# Mutating a nanobody against a bacterial CoA-binding protein

Target, a bacterial CoA-binding protein: MNPTEYGLIAVVGVSDNASKYGYKIFRDLLKAGYPVKGVNPKGGFVLGNRLYPSLDEIEKRPDLVITVIPPDATVAVIEQCNKLGIKTVWMQPGSESPAALKKAKLYGIKTVTACFMVQKGVW

Starting nanobody, numbered sequentially: QVQLQESGGGLVQAGGSLRLSCAKSGRGFFGLSMGWFRQAPGKEREFVAAISYIDGSTNYADSVKGRFTILRDKGMNTAYLQMNSLEPEDTAVYYCAAKVLDLVEGRPEDFWGQGTQVTVSS

Co-folded model of the target and the binder:
């Protein structure tokens, strides 16, 4: 059984630029063995994995969405999560906004606002 | 709620070894790391060792480097502290800690076990 408390993760805002957090988060989750898909409207490939243009193109519904995108784009992702029945969104610093948080609350979507790079570290 | 249960503590002679275990249970959490802290009588709780479930990185207090090893299981629910070459100064209550992302409350949280006593006699 998967050792995590959830199934599929989607990272929205994956970049082919290795210095960007979207790339680093995607890489780290792949290396740790999590089932993860990357989303970028431009498509492409990162670390040998196809990037999906949108969440709805991922055949299996993600259980957790991580956003690494501008705040305005996050509002649209929250709306898409509602349509798809995705109930948990983890927003990286710079990806959150009052509008996105308000919509998530309205839709019953649980949100986490925390830095993955800080949270993955040890004491 | 995350629950942490320590085991493996006890009395051991100086120079001996013990292995502590910590099991994490609970639903709705993204596991990030686990670690061990200790508190000797009259002292503040101090860091001992930690391991990331994400990248496998470890950190150790200088006082235990080379003697203690932190390990994790593949399931991300258990951490072990192998303690070798124990000294009387290692006598303390050892606390397991877990760093998680609480998917129910929507925030990062640290959880702590109740502690297990390790006593190293001369």
């Amino acid at each position: 059984m998967n050792p995590t408390e959830y199934g599929l993760i989607a990272v929205v805002g994956v970049s082919d630029n290795a210095s960007k957090y979207g790339y680093k988060i995607f890489r780290d989750l792949l290396k740790a063995g999590y089932p993860v898909k990357g989303v970028n409207p431009k498509g492409g490939f990162v670390l040998g994995n196809r990037l999906y243009p949108s969440l709805d193109e991922i055949e299996k519904r993600p259980d957790l969405v991580i956003t690494v995108i501008p705040p305005d784009a996050t509002v649209a992702v929250i709306e898409q999560c509602n349509k798809l029945g995705i109930k948990t969104v983890w927003m990286q610093p710079g990806s959150e906004s009052p509008a996105a948080l308000k919509k998530a609350k309205l839709y019953g979507i649980k949100t986490v606002t925390a830095c993955f790079m800080v949270q993955k570290g040890v004491w | 709620q995350v629950q942490l249960q320590e085991s493996g503590g006890g009395l051991v002679q100086a120079g001996g070894s013990l292995r502590l275990s910590c099991a994490k249970s609970g639903r709705g959490f993204f596991g990030l790391s686990m670690g061990w802290f200790r508190q000797a009588p009259g002292k503040e709780r101090e860091f001992v060792a930690a391991i990331s479930y994400i990248d496998g990185s470890t950190n150790y207090a200088d006082s235990v480097k080379g003697r203690f090893t932190i390990l994790r299981d593949k399931g991300m629910n258990t951490a072990y502290l192998q303690m070798n070459s124990l000294e009387p100064e290692d006598t303390a209550v050892y606390y397991c800690a877990a760093k998680v992302l609480d998917l129910v409350e929507g925030r990062p949280e640290d959880f702590w076990g109740q502690g297990t006593q390790v006593t190293v006699s001369s």

All structures and effects on binding were predicted from computer models, not measured.

## Trial 1: D110T

The CDR3 mutation D110T increased predicted affinity. Aspartate had packed against and hydrogen-bonded to target W123, whereas threonine hardly reached it. However, binder K99 gained a hydrogen bond to the backbone of target G121, which may have outweighed the loss. This variant became the parent sequence, the best so far and the basis for further mutation.

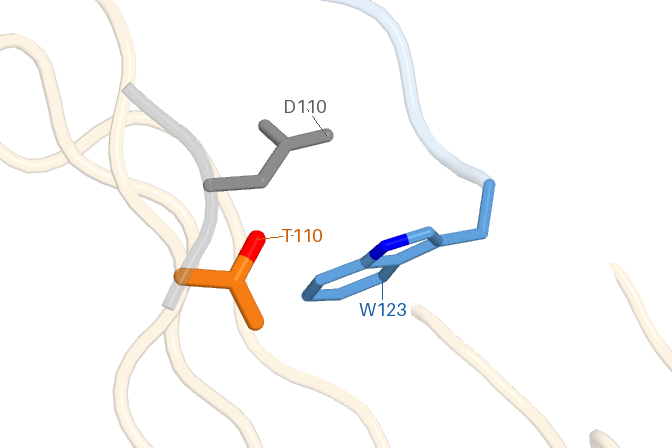
D110T beside target W123, with the old side chain gray, the new one orange and the target blue. In every panel, a dashed line is a polar contact in that particular model; only those that persist from model to model count as bonds in the text.

## Trial 2: K99R

With K99R in CDR3, the modelled interaction got weaker. Arginine preserved the charge and the packing on target W123 but lost the bond to G121, suggesting that its broader tip fitted poorly in these surroundings. The parent sequence kept lysine.

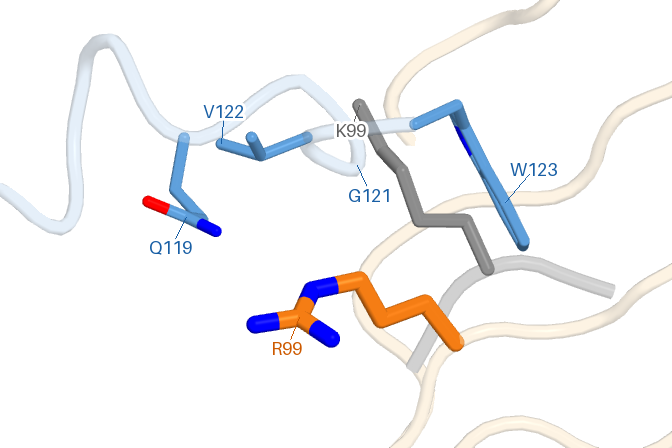
K99R near target Q119, G121, V122 and W123.

## Trial 3: S33F + N59E

S33F + N59E ranked far worse and was discarded. No reliable complex emerged, so only the old contacts offered clues. In CDR1, S33 had skimmed target G121 to W123, where a ring might not fit. In CDR2, N59 had hydrogen-bonded to the backbone of target W123, and glutamate lacks asparagine's hydrogen-bond donor.

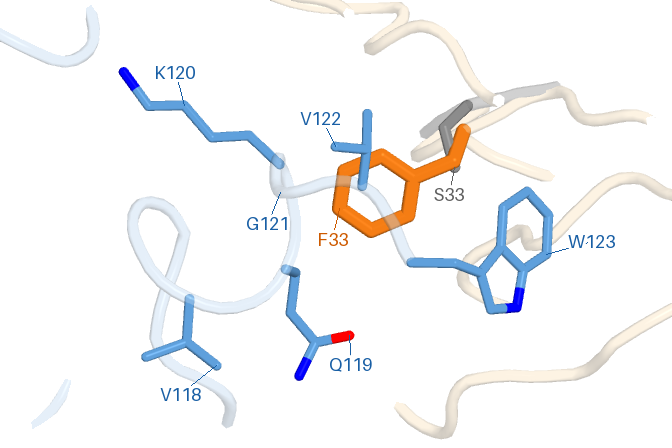
S33F overlaid on the parent pose, beside target V118 to W123.

## Trial 4: A50E + Y53D + A97H

Predicted affinity fell sharply with A50E + Y53D + A97H, which was dropped. Its pose was uncertain. Binder A50 and A97 had both lain against target W123, so larger, polar replacements plausibly crowded that ring. Binder Y53 had only grazed target A32.

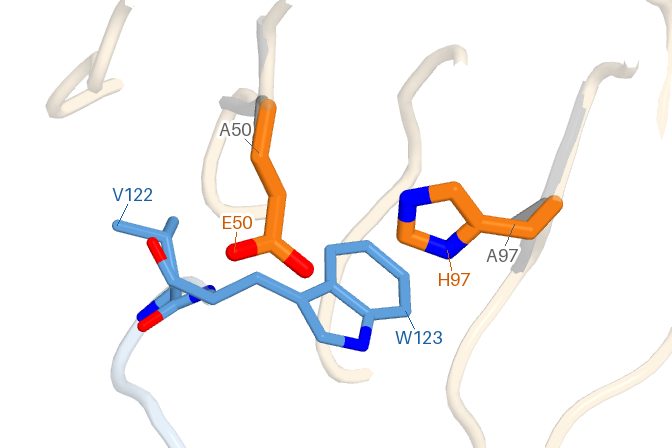
A50E and A97H overlaid on the parent pose, with target V122 and W123.

## Trial 5: F30Y + L32F

The CDR1 pair F30Y + L32F made the modelled interaction much stronger and entered the parent sequence. F30 had contacted target L29, Y34, W90 and F116. Tyrosine kept Y34 but otherwise settled against Y6, G7, I9 and L64, hydrogen-bonding to the G7 backbone. Binder F32 retained leucine's contact with target Q119 and added W90 and K120.

Elsewhere, binder S33 bonded to the backbone of target G121, while binder L101 and P108 reached target L64 and V112, respectively. The two rings apparently covered the hydrophobic surface more fully, although neither mutation was tested alone.

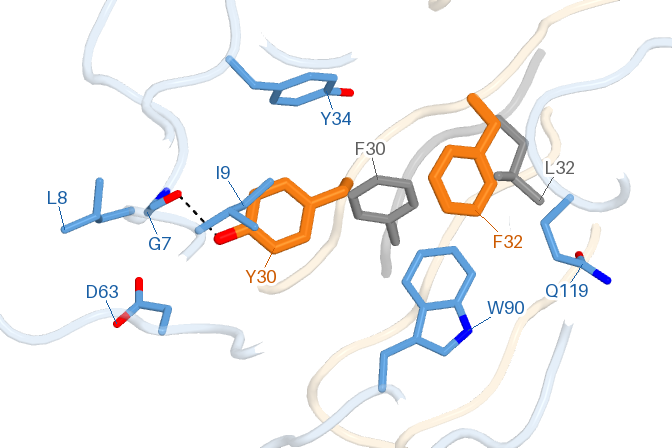
F30Y + L32F among target G7, I9, Y34, W90 and Q119.

## Trial 6: P108W

P108W in CDR3 was predicted to impair binding severely and was rejected. Proline had rested on target V112 and Q119; tryptophan instead met F116, V118, K120 and G121. Its bulk seemed to disturb other positions, as binder F32, S33 and F47 lost interactions with target K120, G121 and W123, respectively.

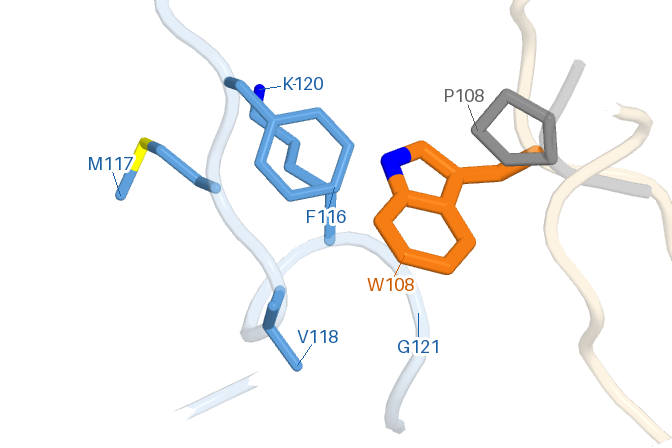
P108W in the variant's pose, with target F116, V118, K120 and G121.

## Trial 7: P108F

P108F decreased predicted affinity, so proline stayed. The ring reached target W90, F116, Q119 and K120, but the nanobody shifted. Binder Y30 lost target L64, and binder F32 traded target W90 and Q119 for L29 and F116. In this background, displacing CDR1 probably cost more than the ring gained.

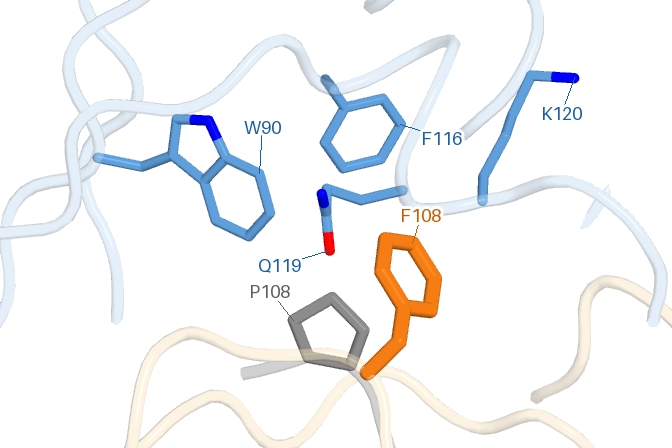
P108F in the variant's pose, with target W90, F116, Q119 and K120.

## Trial 8: Y53R + L101G + P108I

The combination Y53R + L101G + P108I ranked far worse and was set aside, having no dependable pose. Glycine removed a CDR3 side chain that had covered target L64, W90 and V112, a likely penalty. Replacing binder P108, against target V112 and Q119, or the peripheral binder Y53 could also have contributed.

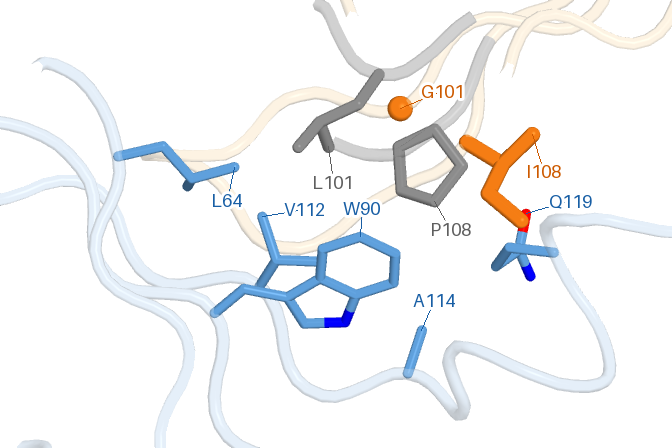
L101G and P108I overlaid on the parent pose, near target L64, W90, V112 and Q119.

## Trial 9: S33L + I54T + N59G

S33L + I54T + N59G greatly weakened the modelled interaction and was not kept. Binder S33 and N59 had bonded to the target backbone at G121 and W123, while binder I54 had packed against target D28, Y34, F116 and K120. Both polar and nonpolar contacts may have suffered, but the variant could not be placed reliably.

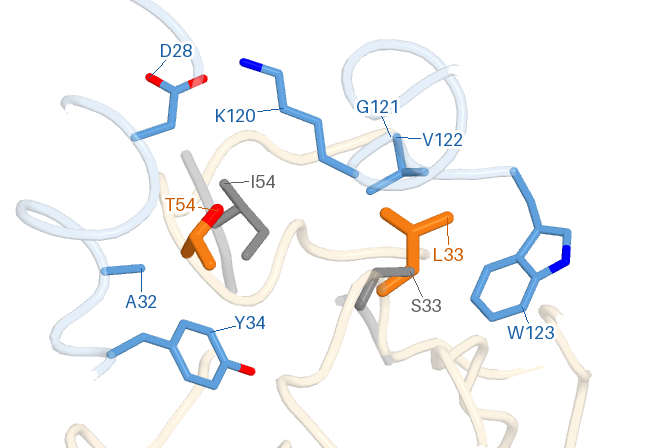
S33L and I54T overlaid on the parent pose, near target D28, Y34, K120 and G121.

## Trial 10: P108Y

A large decrease in predicted affinity followed P108Y, leaving the parent sequence unchanged. Tyrosine exchanged proline's contacts with target V112 and Q119 for K120. The nanobody moved, pulling its Y30 off target L64 and its F32 off target W90 and Q119. New CDR1 contacts apparently failed to compensate.

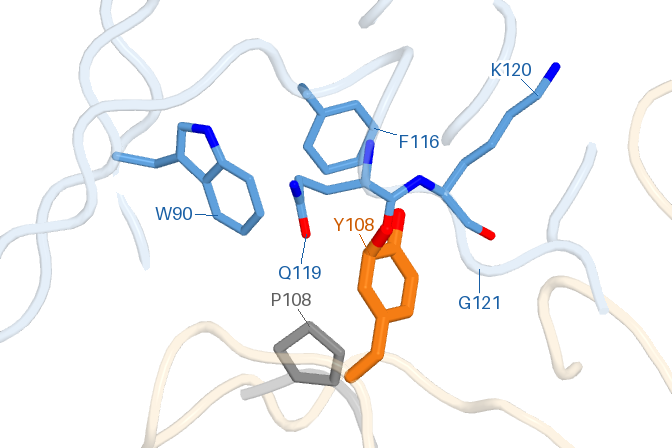
P108Y in the variant's pose, with target W90, Q119 and K120.

## Trial 11: G31L + K99R + P108F

G31L + K99R + P108F was predicted to improve binding, and all three were carried forward. In CDR1, L31 preserved glycine's backbone hydrogen bond to target Y34. Binder R99 kept lysine's interactions with target G121 and W123 and added a bond to the Q119 backbone. Binder F108 packed on target W90 and Q119, giving up V112. Binder F32 exchanged target K120 for F116, and binder S33 lost its bond to target G121.

K99R and P108F had each ranked worse alone, so their effects evidently depended on context. Whether L31 or their pairing made the difference remained unresolved.

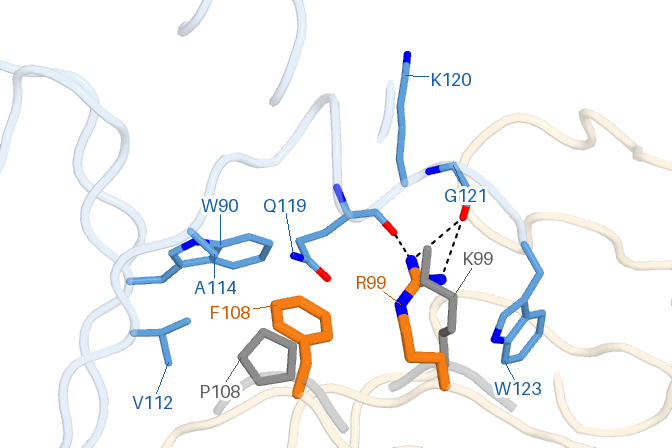
K99R and P108F with target W90, Q119, G121 and W123.

## Trial 12: A50L

A50L in CDR2 ranked worse, and alanine was retained. Leucine still touched target W123 but lost V122, while binder N59 and R99 lost their hydrogen bonds to the target backbone. The larger side chain probably pushed the target's C-terminal tail out of position.

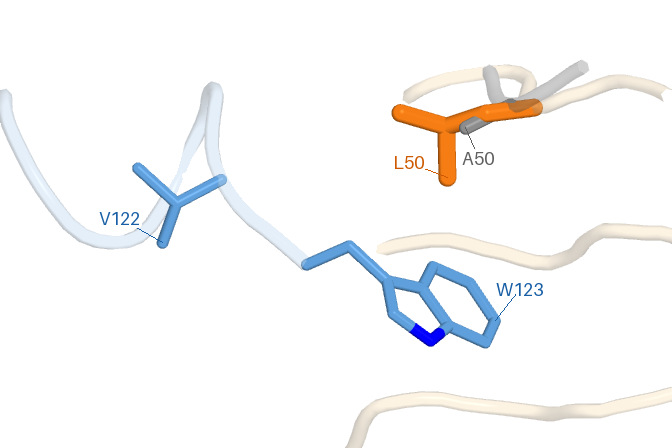
A50L beside target V122 and W123.

## Trial 13: R27L + T58F + T110Y

The modelled interaction weakened with R27L + T58F + T110Y, which was discarded. Binder position 27 lost a glancing contact with target P3, and position 58 remained marginal. Binder Y110 packed against target W123 as framework F47 lost it, suggesting that one ring's contact came at the other's expense.

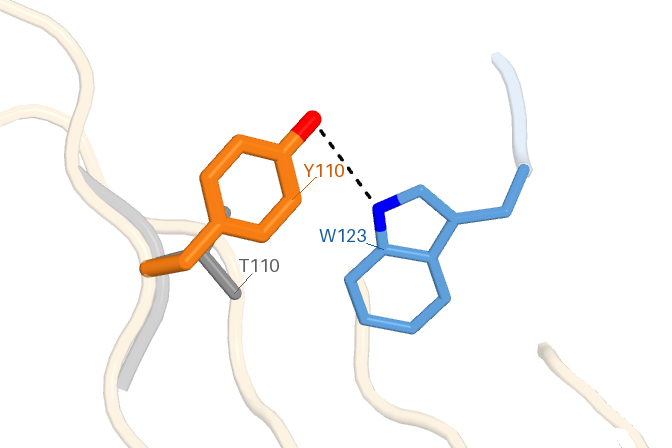
T110Y beside target W123.

## Trial 14: A50L + T58E

A50L + T58E lowered predicted affinity steeply and was rejected. Leucine again lost target V122, and glutamate gave up threonine's faint contact there. Binder F47 and N59 lost their interactions with target W123, as did binder R99 its bond to target Q119. Since A50L alone had cost less, T58E appeared to add to the damage.

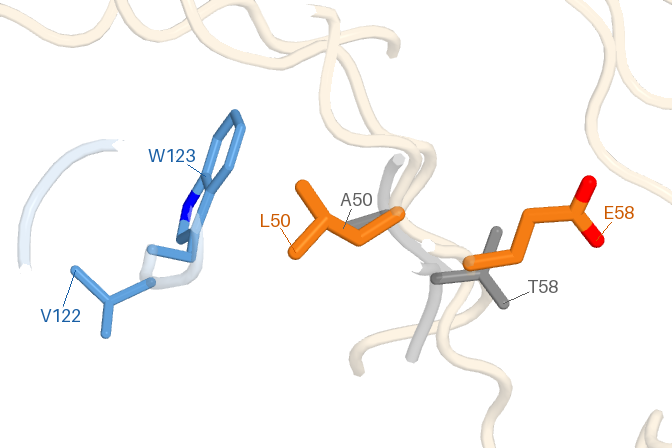
A50L + T58E near target V122 and W123.

## Trial 15: G35Y + F108L

G35Y + F108L was predicted to impair binding greatly and went no further. No trustworthy pose was found. Binder G35 had bordered target W123, where tyrosine may have lacked room, and leucine removed the CDR3 ring that had lain against target W90 and Q119.

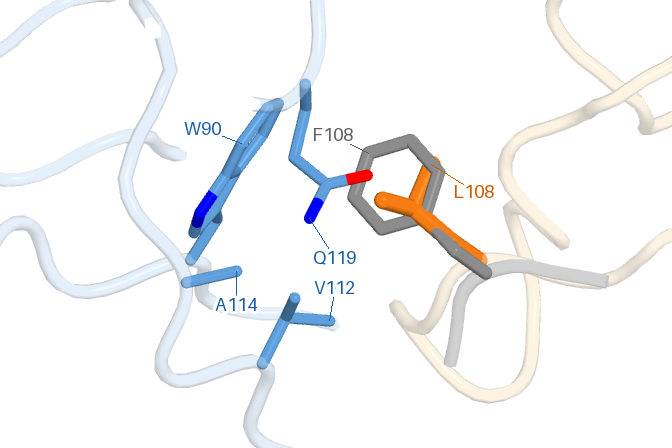
F108L overlaid on the parent pose, with target W90, V112, A114 and Q119.

## Trial 16: F29L + I54T + R99L

Predicted affinity decreased with F29L + I54T + R99L, so none was adopted. Binder position 29 stayed peripheral. Binder T54 touched target D28 and hydrogen-bonded to K120 but lost isoleucine's packing on Y34 and F116. Binder L99 packed along the target's tail without arginine's hydrogen bonds. The pose also shifted, separating CDR1 from target L64, W90 and Q119; any of these losses could have mattered.

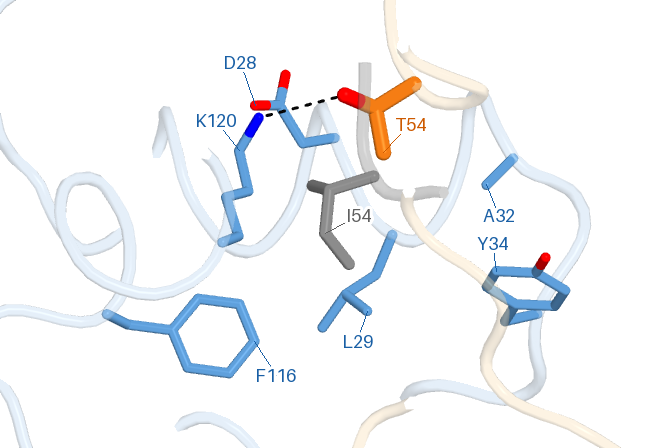
I54T among target D28, Y34, F116 and K120.

## Trial 17: Y53Q + R99K + V104A

Y53Q + R99K + V104A left predicted affinity about the same, and the parent sequence stood. Binder positions 53 and 104 remained at the fringe of the interface. Binder K99 lost the bond to target G121 but still packed on W123 and bonded to both the backbone and side chain of Q119, apparently an adequate substitute.

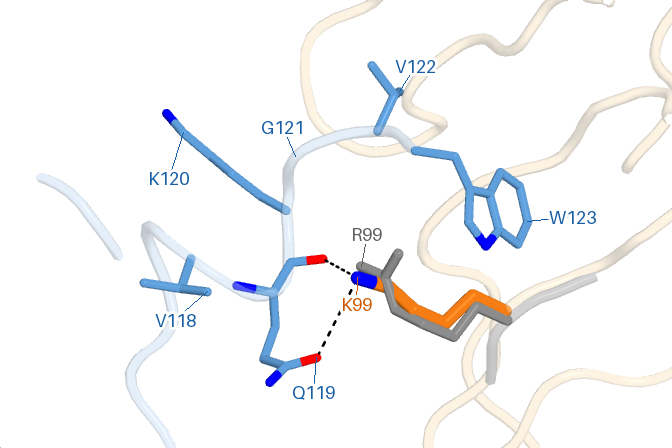
R99K beside target Q119, G121 and W123.

## The final design and what the target favors

The best design came from trial 11. It carried F30Y + G31L + L32F + K99R + P108F + D110T and ranked far better than the starting nanobody.

Final sequence: QVQLQESGGGLVQAGGSLRLSCAKSGRGFYLFSMGWFRQAPGKEREFVAAISYIDGSTNYADSVKGRFTILRDKGMNTAYLQMNSLEPEDTAVYYCAARVLDLVEGRFETFWGQGTQVTVSS

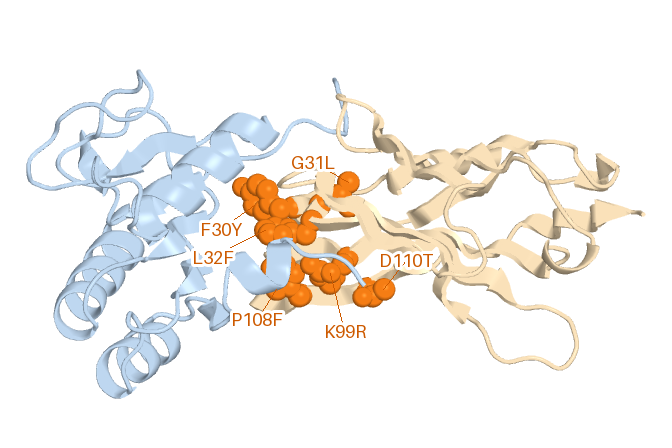
The final complex, with the target pale blue, the binder pale orange and the mutated side chains as orange spheres.

The predictions favored broad packing across target Y34, L64, W90 and F116, supplied by the binder's aromatic Y30 and F32 and aliphatic I54, L101 and L103. Phenylalanine at binder position 108 was favored only alongside L31 and R99, while tryptophan and tyrosine, tried singly, were strongly disfavored.

They also favored a close fit around the target's tail. Binder F37, F47 and the small A50 and A97 surrounded target W123. Binder S52, N59 and a long, basic residue at 99 hydrogen-bonded to the tail's backbone, and binder D55 formed a salt bridge with target K120. At binder position 110, threonine was preferred to aspartate.

The predictions argued against enlarging binder A50 or drawing CDR1 away from target L64 and W90. Less certainly, because these mutations came in groups, they disfavored bulk at binder positions 33, 35 and 97 and the loss of I54, N59 or L101.